Biochemist: How does a binder grip a surface where positively charged lysines and arginines sit among hydrophobic and aromatic side chains? The target is a bacterial HigB family toxin from a type II toxin-antitoxin system, and the binder is a 78-residue miniprotein.

Target: MLYYLPMHILSKKALETFWLKHSVAKSPLEVWYRLVSTSRFDTFTDVKKTFNSADYFCPYTIFDVGGNNFRVITIIHYNRQKLYIREVFTHAEYNRWNKTHRRNKL

Starting binder: QEFTQQPAFYLDAPWEHHGPEELWKVHPEYAGMSLEELIAYFKKNPKDYKKFDEKLDKYEDEQLRKEQAEERGEKPNQ

Predicted complex (target, then binder):
Amino acid sequence: MLYYLPMHILSKKALETFWLKHSVAKSPLEVWYRLVSTSRFDTFTDVKKTFNSADYFCPYTIFDVGGNNFRVITIIHYNRQKLYIREVFTHAEYNRWNKTHRRNKL
Amino acid sequence: QEFTQQPAFYLDAPWEHHGPEELWKVHPEYAGMSLEELIAYFKKNPKDYKKFDEKLDKYEDEQLRKEQAEERGEKPNQ
């Protein structure tokens, strides 16, 4: 019986779908999944202690995975320790997404 | 940091992840309501949001248990 809950990722399927198309992403995404799913993060500051390159762009927490090659766009609910994967992108896909979302932030 | 004051009250991410049909199956009393309608309703009805959130949390935990069991049973060469 566990008295603390590590981060619950919804869901690994999003990662699997991505690395079926981008096989070089599998290893770094599996490492990311294992680190996150065995950790507890209470705030974004806690996330940055483990993932120094993580970025916050409300409401998103954005992880840089495999060096600068891949991005995992998430929303984290710290009170329930739930992490929702919104997108998994190559660098080029992230640049397009980021450009669109900067425009819509106005 | 704006985590504890998120205006969507944790609805945006589960809405996008599950989709409206799945959420309506979990909460049939809200079937047919859009995300925007649900957010507006729960801002005015926090006790109903609390019940909604607790039921969703249990549903998501059950999904994790099933996912982990399938991975252990379906991947013999790990």
């Amino acid at each position: 019986m566990l008295y603390y809950l590590p981060m619950h990722i919804l869901s690994k399927k999003a990662l699997e779908t991505f690395w079926l198309k981008h096989s070089v992403a599998k290893s770094p995404l599996e490492v990311w999944y294992r680190l996150v799913s065995t950790s507890r993060f209470d705030t974004f500051t806690d996330v940055k202690k483990t993932f120094n390159s993580a970025d916050y762009f409300c409401p998103y927490t954005i992880f840089d995975v495999g060096g600068n090659n891949f991005r995992v766009i998430t929303i984290i609910h710290y009170n329930r320790q739930k992490l929702y994967i919104r997108e998994v992108f190559t660098h080029a896909e992230y640049n397009r997404w980021n450009k669109t979302h900067r425009r819509n932030k106005l | 940091q704006e985590f504890t004051q998120q205006p969507a009250f944790y609805l945006d991410a589960p809405w996008e992840h599950h989709g409206p049909e799945e959420l309506w199956k979990v909460h049939p009393e809200y079937a047919g309501m859009s995300l925007e309608e649900l957010i507006a309703y729960f801002k005015k009805n926090p006790k109903d949001y609390k019940k909604f959130d607790e039921k969703l949390d249990k549903y998501e935990d059950e999904q994790l248990r099933k996912e982990q069991a399938e991975e252990r049973g379906e991947k013999p060469n790990q």

Structural biologist: The structures and binding effects are all computed, so they may be mistaken. Each variant is compared with the parent, the best design so far. Mutations are always in the binder, which meets the target through helices 1 and 4.

Biochemist: In helix 1, Glu16 rests against target Arg86. Does E16H hurt or help binding?

Structural biologist: It is predicted to help greatly, and becomes the parent. His16 also lies against Arg86, so the contacts don't explain the gain.

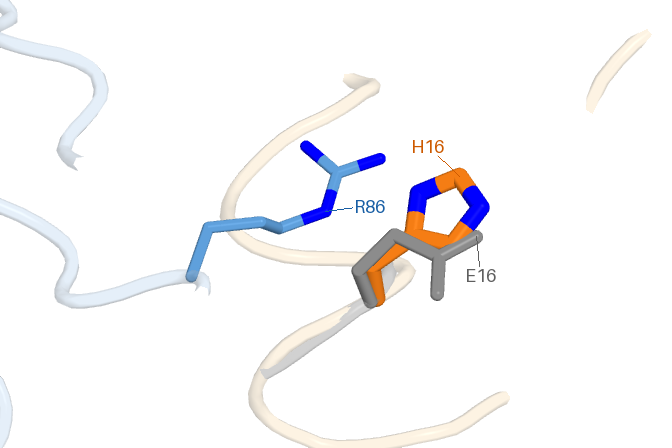
E16H beside target Arg86, with the old side chain gray, the new one orange and target residues blue. Dashes in these pictures mark polar contacts in a single prediction; some don't hold up in repeat predictions, and the text doesn't count them.

Biochemist: In helix 4, Asp57 forms salt bridges with target Arg80 and Lys82, while Glu60 engages target Leu10, Lys82 and Tyr84. Would D57W+E60L outcompete the parent?

Structural biologist: No, it is expected to lose. The binder docks differently, with Trp57 by target Val24 and Phe70, and Leu60 by target Pro28. Removing both acids probably undermines the original placement.

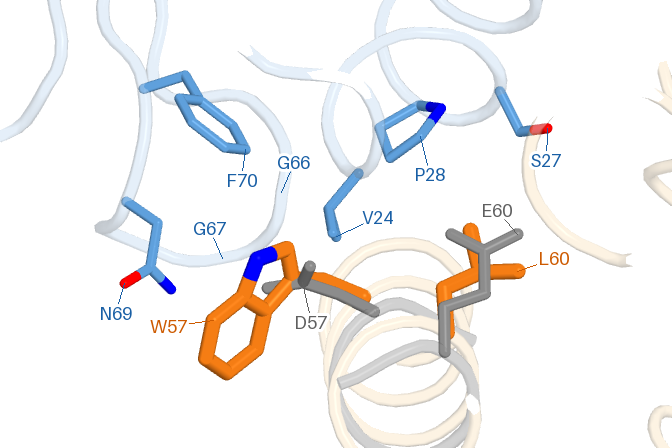
D57W+E60L near target Val24, Pro28 and Phe70, with the old binder laid onto the new pose.

Biochemist: Asp53 pairs with target Arg80, and Leu56, also in helix 4, has no regular partner. Does D53E+L56K leave affinity intact?

Structural biologist: No, predicted affinity drops sharply. No reliable binding arrangement emerges, leaving the cause unclear.

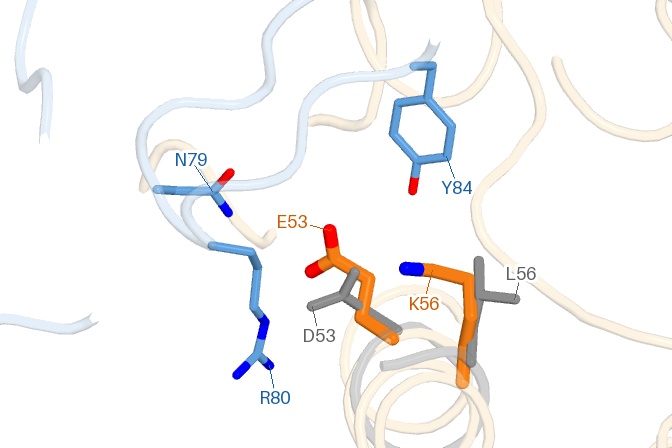
D53E+L56K laid onto the earlier pose, near target Asn79, Arg80 and Tyr84.

Biochemist: Loop residue Phe3 grazes target Asn79. In helix 1, Tyr10 meets target His77, and Ala13 meets target Ile75 and Tyr84. Is F3D+Y10I+A13G likely to hurt?

Structural biologist: Yes, the predicted loss is large. The binder shifts: Asp3 brushes target Tyr56 and Tyr78, Ile10 makes a backbone hydrogen bond with His77, and Gly13 hardly reaches its partners. Glycine may cost packing and helix stability, though its effect isn't isolated.

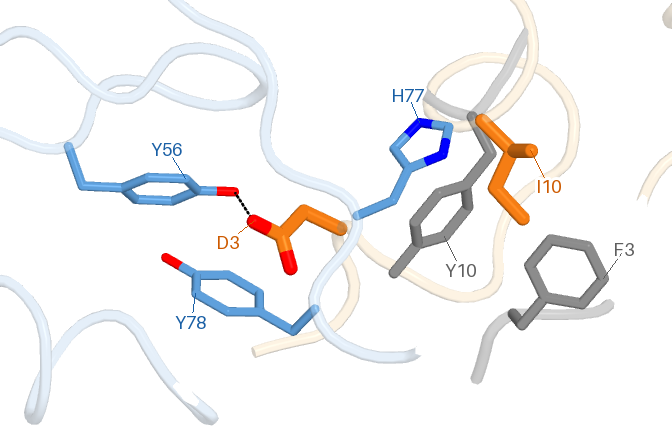
F3D+Y10I near target Tyr56, His77 and Tyr78, with the old binder laid onto the new pose.

Biochemist: Loop residue His27 makes no lasting contact, and Asp53 pairs with target Arg80. Does H27F+D53E hurt or help?

Structural biologist: It helps in the predictions and becomes the parent. Phe27 stays off the target, while Glu53 lies against Arg80. Binder Glu60 gains a salt bridge to Arg80 and binder Tyr10 a hydrogen bond to target Asn79, though Asp57 loses its bridge to target Lys82. The longer acid may rearrange the charge network, but either mutation could be responsible.

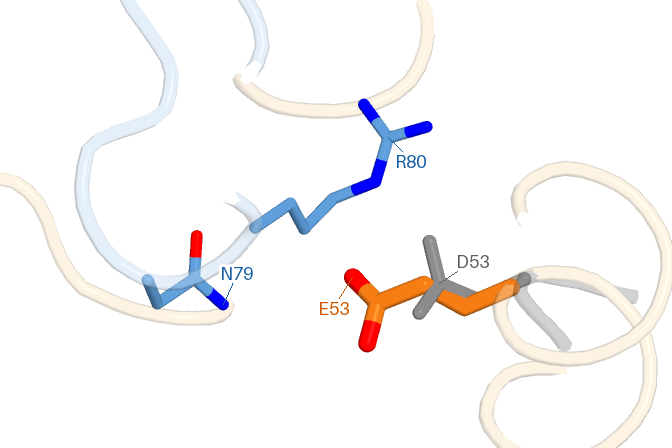
D53E beside target Asn79 and Arg80.

Biochemist: Pro7 in helix 1 has no regular partner, and Leu56 now skims target Arg80 and Tyr84. Would P7S+L56K outcompete the parent?

Structural biologist: No, it is predicted to lose. Ser7 remains unengaged, and Lys56 hydrogen-bonds to Tyr84. Binder Phe9 gains packing, but Tyr10 leaves target Asn79 and Glu60 loses its bridge to target Arg80, which may outweigh the gains.

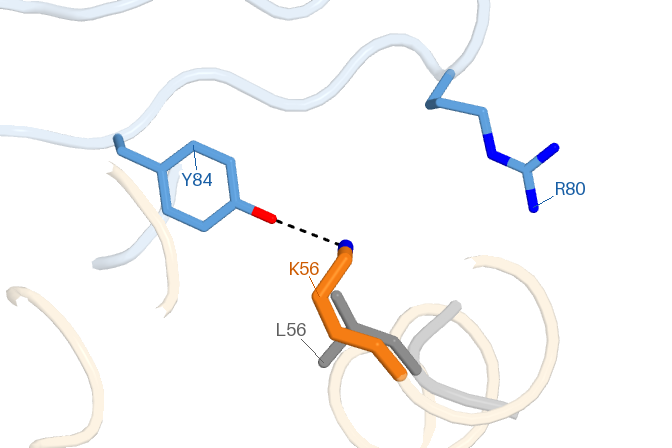
L56K beside target Arg80 and Tyr84.

Biochemist: In helix 4, Leu64 touches target His8, and Glu67 hydrogen-bonds to the target's Tyr33 and Lys12 backbone. Does L64T+E67I preserve affinity?

Structural biologist: No, computed affinity falls steeply. Thr64 keeps the His8 contact and adds a hydrogen bond, but Ile67 disengages. Its side chain cannot replace glutamate's hydrogen bonds, which plausibly contributes.

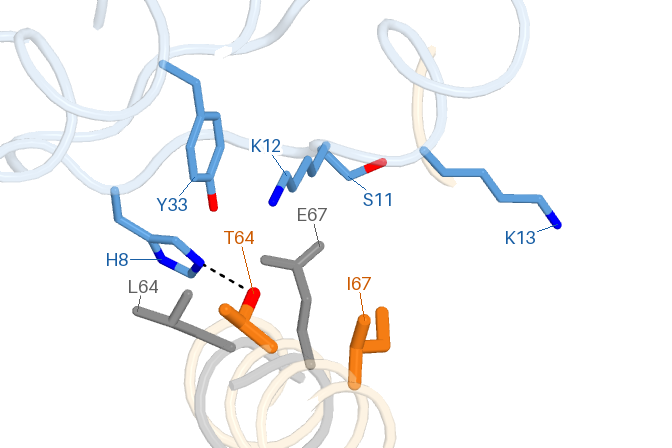
L64T+E67I near target His8, Lys12 and Tyr33.

Biochemist: Ala13 sits against target Ile75 and Tyr84, His16 against target Arg86, and Glu60 bridges target Arg80 and Lys82. Is A13F+H16Q+E60N likely to hurt?

Structural biologist: Yes, severely, by prediction. The binder finds no dependable placement. Crowding at position 13 and lost charge at 60 are both candidates.

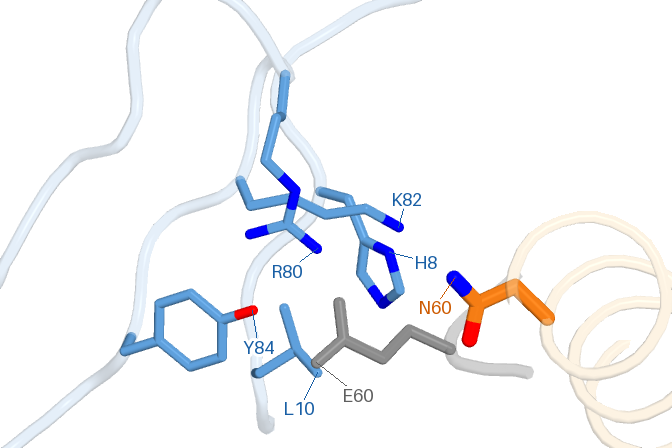
E60N laid onto the earlier pose, near target Leu10, Arg80, Lys82 and Tyr84.

Biochemist: Asp57 pairs with target Arg80. Further along helix 4, Glu71 pairs with target Lys12, near the like-charged target Glu16. Does D57L+E71D hurt or help?

Structural biologist: Neither, as modelled, so the parent stays. Leu57 nestles against target Arg80 and Lys82, and Asp71 keeps both neighbors. Packing against those long basic side chains may compensate for a lost salt bridge.

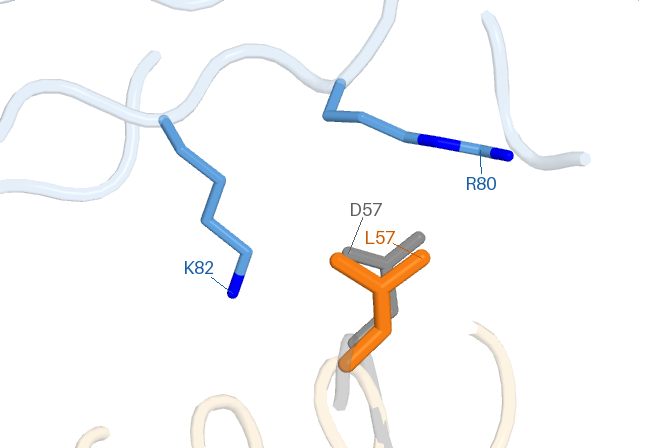
D57L beside target Arg80 and Lys82.

Biochemist: With His16 against target Arg86 and Glu71 paired with target Lys12, would H16W+E71D outcompete the parent?

Structural biologist: No, it is expected to lose heavily. No trustworthy complex emerges; perhaps tryptophan is too bulky here.

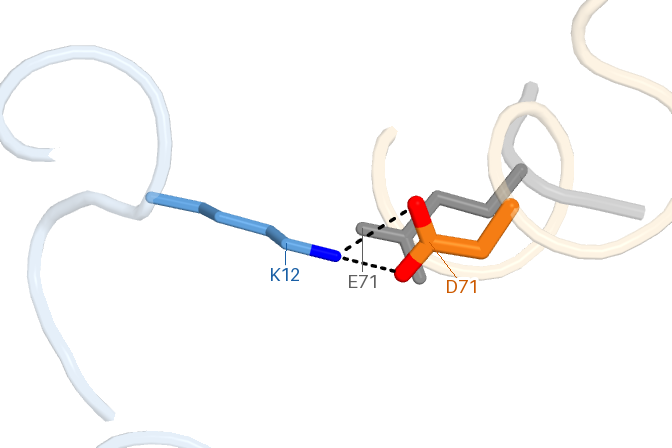
E71D beside target Lys12.

Biochemist: Terminal Gln1 has no regular partner, Glu60 bridges target Arg80 and Lys82, and Glu71 pairs with target Lys12. Does Q1N+E60R+E71L leave affinity intact?

Structural biologist: No, predicted affinity plunges, and the docking becomes uncertain. Removing two acids and pointing an arginine at positive charges probably spoils the electrostatic match.

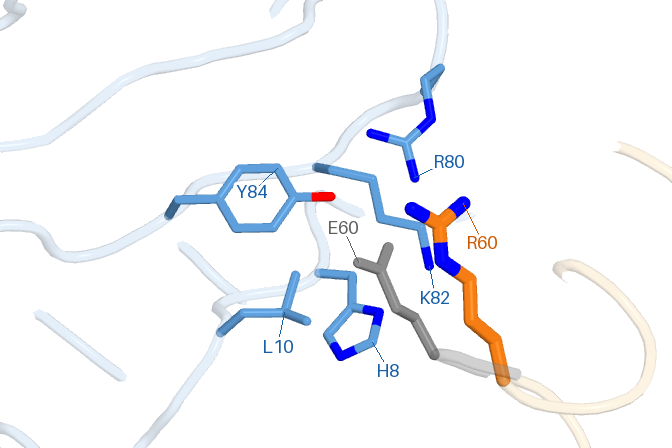
E60R laid onto the earlier pose, near target Arg80, Lys82 and Tyr84.

Biochemist: Is E71D alone, shortening the acid that pairs with target Lys12, likely to hurt?

Structural biologist: Yes, modelled binding weakens. Asp71 retains the salt bridge, while distant binder Tyr10 loses target Asn79, for no obvious reason. By comparison, D57L seems to offset this cost, and H16W to deepen it.

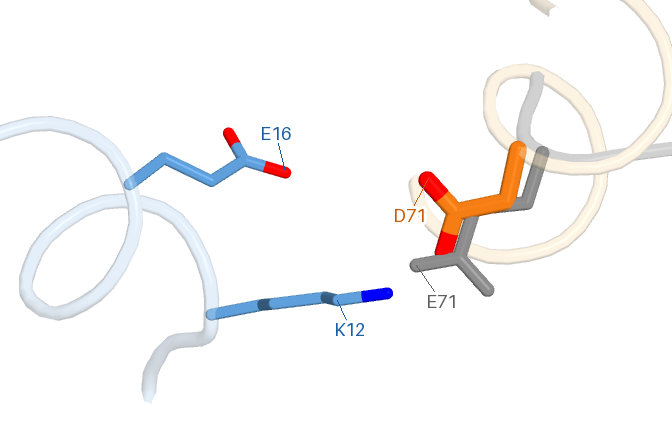
E71D beside target Lys12 and Glu16.

Biochemist: In helix 1, Tyr10 contacts target His77 and Asn79, and His17 contacts target Leu10 and Tyr84. Does Y10G+H17W hurt or help?

Structural biologist: It is predicted to hurt. Trp17 additionally reaches target Ser11 and Ala14, but Gly10 only grazes His77. Losing the tyrosine ring may cost more than tryptophan supplies.

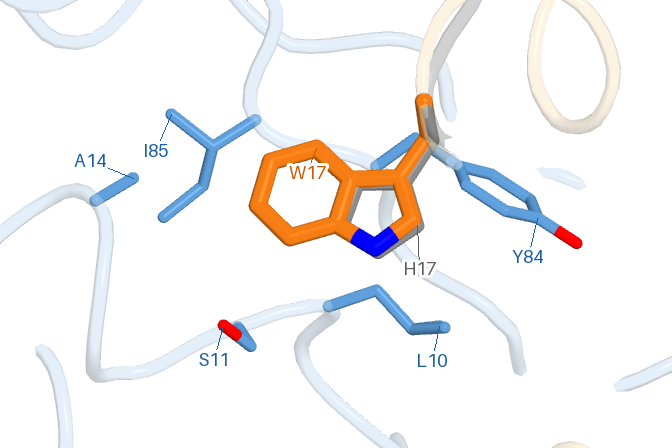
H17W near target Leu10, Ser11, Ala14 and Tyr84.

Biochemist: Pro14 in helix 1 leans on target Tyr84. Would P14L outcompete the parent?

Structural biologist: No, the predictions favor the parent. Leu14 still meets Tyr84, but binder Tyr10 trades target Asn79 for Tyr84, and Glu60 loses its bridge to target Arg80. The larger side chain may nudge the helix aside.

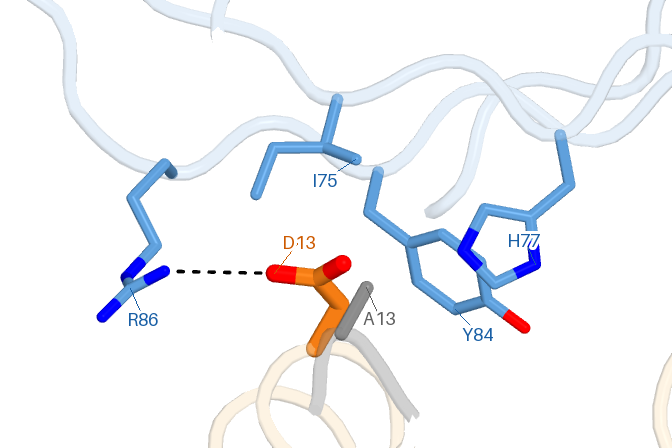
A13D near target Ile75, His77, Tyr84 and Arg86.

Biochemist: Take A13D+L64Y, which precedes P14L and shares its parent. Ala13 touches target Ile75 and Tyr84, and Leu64 touches target His8. Is affinity intact?

Structural biologist: No, predicted affinity drops sharply, with no reliable complex. Burying an acid against hydrophobic side chains is probably costly, though Tyr64 could contribute. The loss exceeds that predicted for P14L.

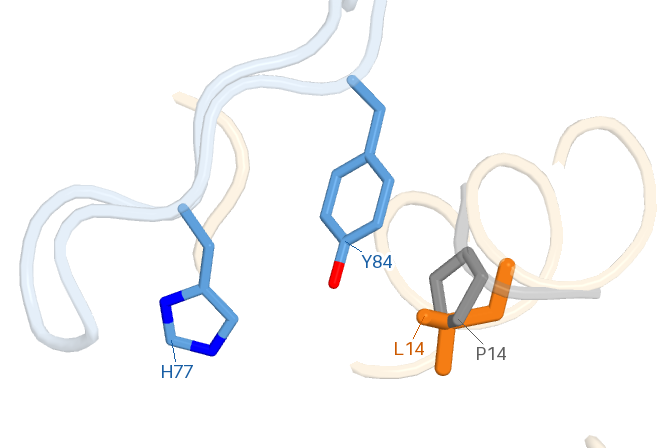
P14L beside target His77 and Tyr84.

Biochemist: Ala13 meets target Ile75 and Tyr84, and Asp61 in helix 4 pairs with target Lys82. Is A13M+D61N likely to hurt?

Structural biologist: Yes, the computed loss is large. Met13 extends to target Arg86, which loses its salt bridge to binder Asp12, and Asn61 keeps only a hydrogen bond to Lys82. Crowding and weaker charge pairing may both matter.

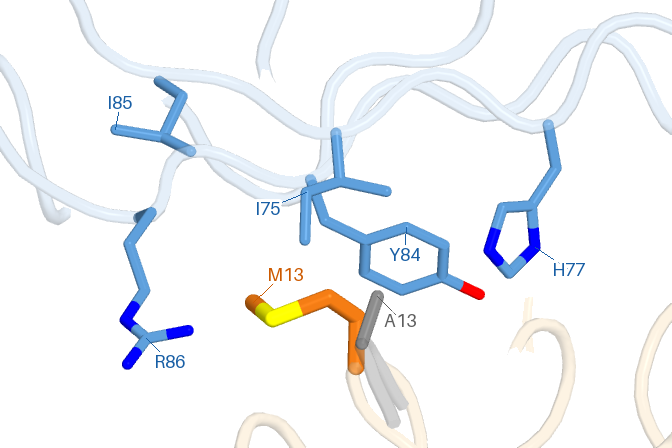
A13M near target Ile75, Tyr84 and Arg86.

Biochemist: Pro7 is unengaged, Pro14 leans on target Tyr84, and Leu56 skims target Arg80 and Tyr84. Does P7S+P14A+L56K hurt or help?

Structural biologist: It is predicted to help, and becomes the parent. Ser7 stays free, Ala14 touches Tyr84, Lys56 hydrogen-bonds to it, and binder His17 gains target Ser11. Since P7S+L56K loses, P14A makes the difference in this background. Both variants shed the same contacts, so those losses cannot be decisive; small alanine may simply seat helix 1 better.

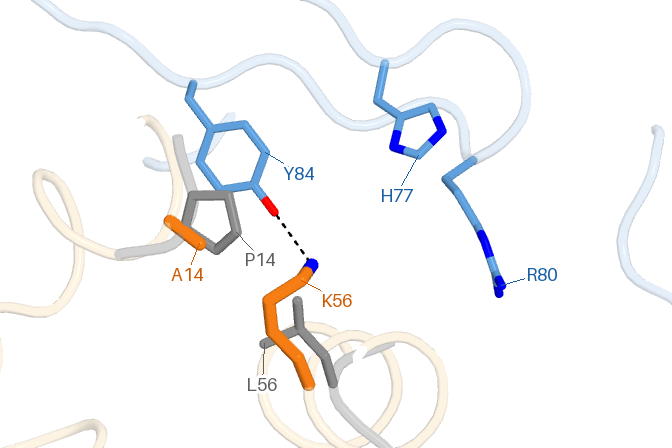
P14A+L56K near target His77, Arg80 and Tyr84.

Biochemist: Phe9 in helix 1 covers target Cys58 and Pro59, Glu53 pairs with target Arg80, and Glu60 engages target Leu10, Lys82 and Tyr84. Would F9Q+E53Q+E60Y outcompete the parent?

Structural biologist: No, it is expected to fall far behind. No dependable placement emerges, plausibly because hydrophobic packing and two salt bridges are removed together.

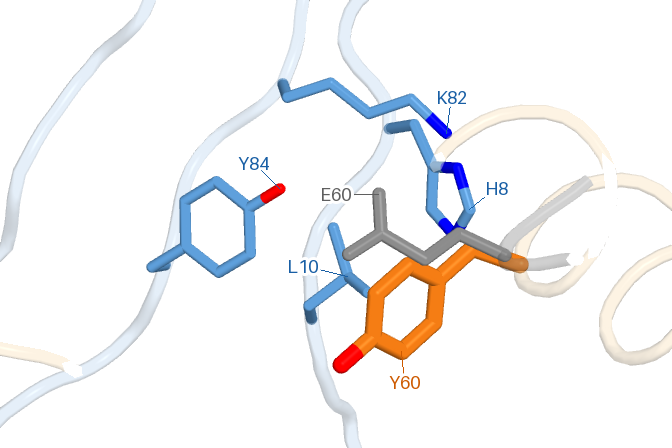
E60Y laid onto the earlier pose, near target His8, Leu10, Lys82 and Tyr84.

Biochemist: Which design comes out best overall?

Structural biologist: The one carrying P7S+P14A+E16H+H27F+D53E+L56K, predicted to bind far better than the start, with a confidently modelled interface.

Final binder: QEFTQQSAFYLDAAWHHHGPEELWKVFPEYAGMSLEELIAYFKKNPKDYKKFEEKKDKYEDEQLRKEQAEERGEKPNQ

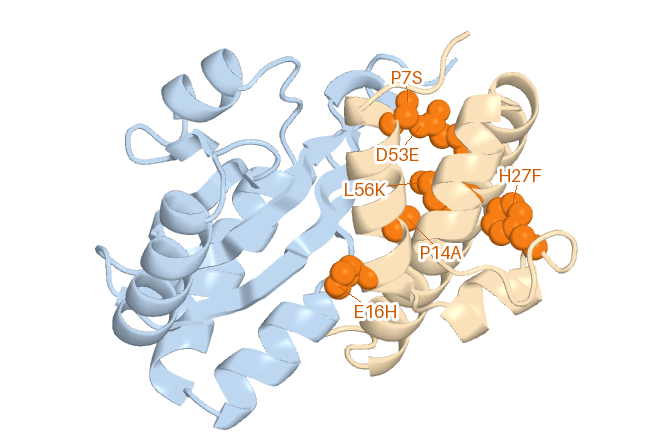
The final complex, with the target pale blue, the binder pale orange and side chains that differ from the start as orange spheres.

Biochemist: What does this target want from a binder?

Structural biologist: On helix 1, the predictions favor alanines at 13 and 14 against the target's Ile75 and Tyr84 patch, flanked by rings at 9, 10 and 17. Beside target Arg86, they favor histidine at 16, with binder Asp12 supplying the salt bridge.

On helix 4, the favored design presents acids at 53, 57, 60 and 61 to target Arg80 and Lys82, although leucine appears acceptable at 57. Lys56 hydrogen-bonds to target Tyr84, Leu64 covers target His8, and glutamate beats aspartate at 71, opposite target Lys12.

The predictions disfavor leucine at 14, tryptophan at 16, and every variant replacing Ala13 or Glu60, though those two only ever change alongside other positions.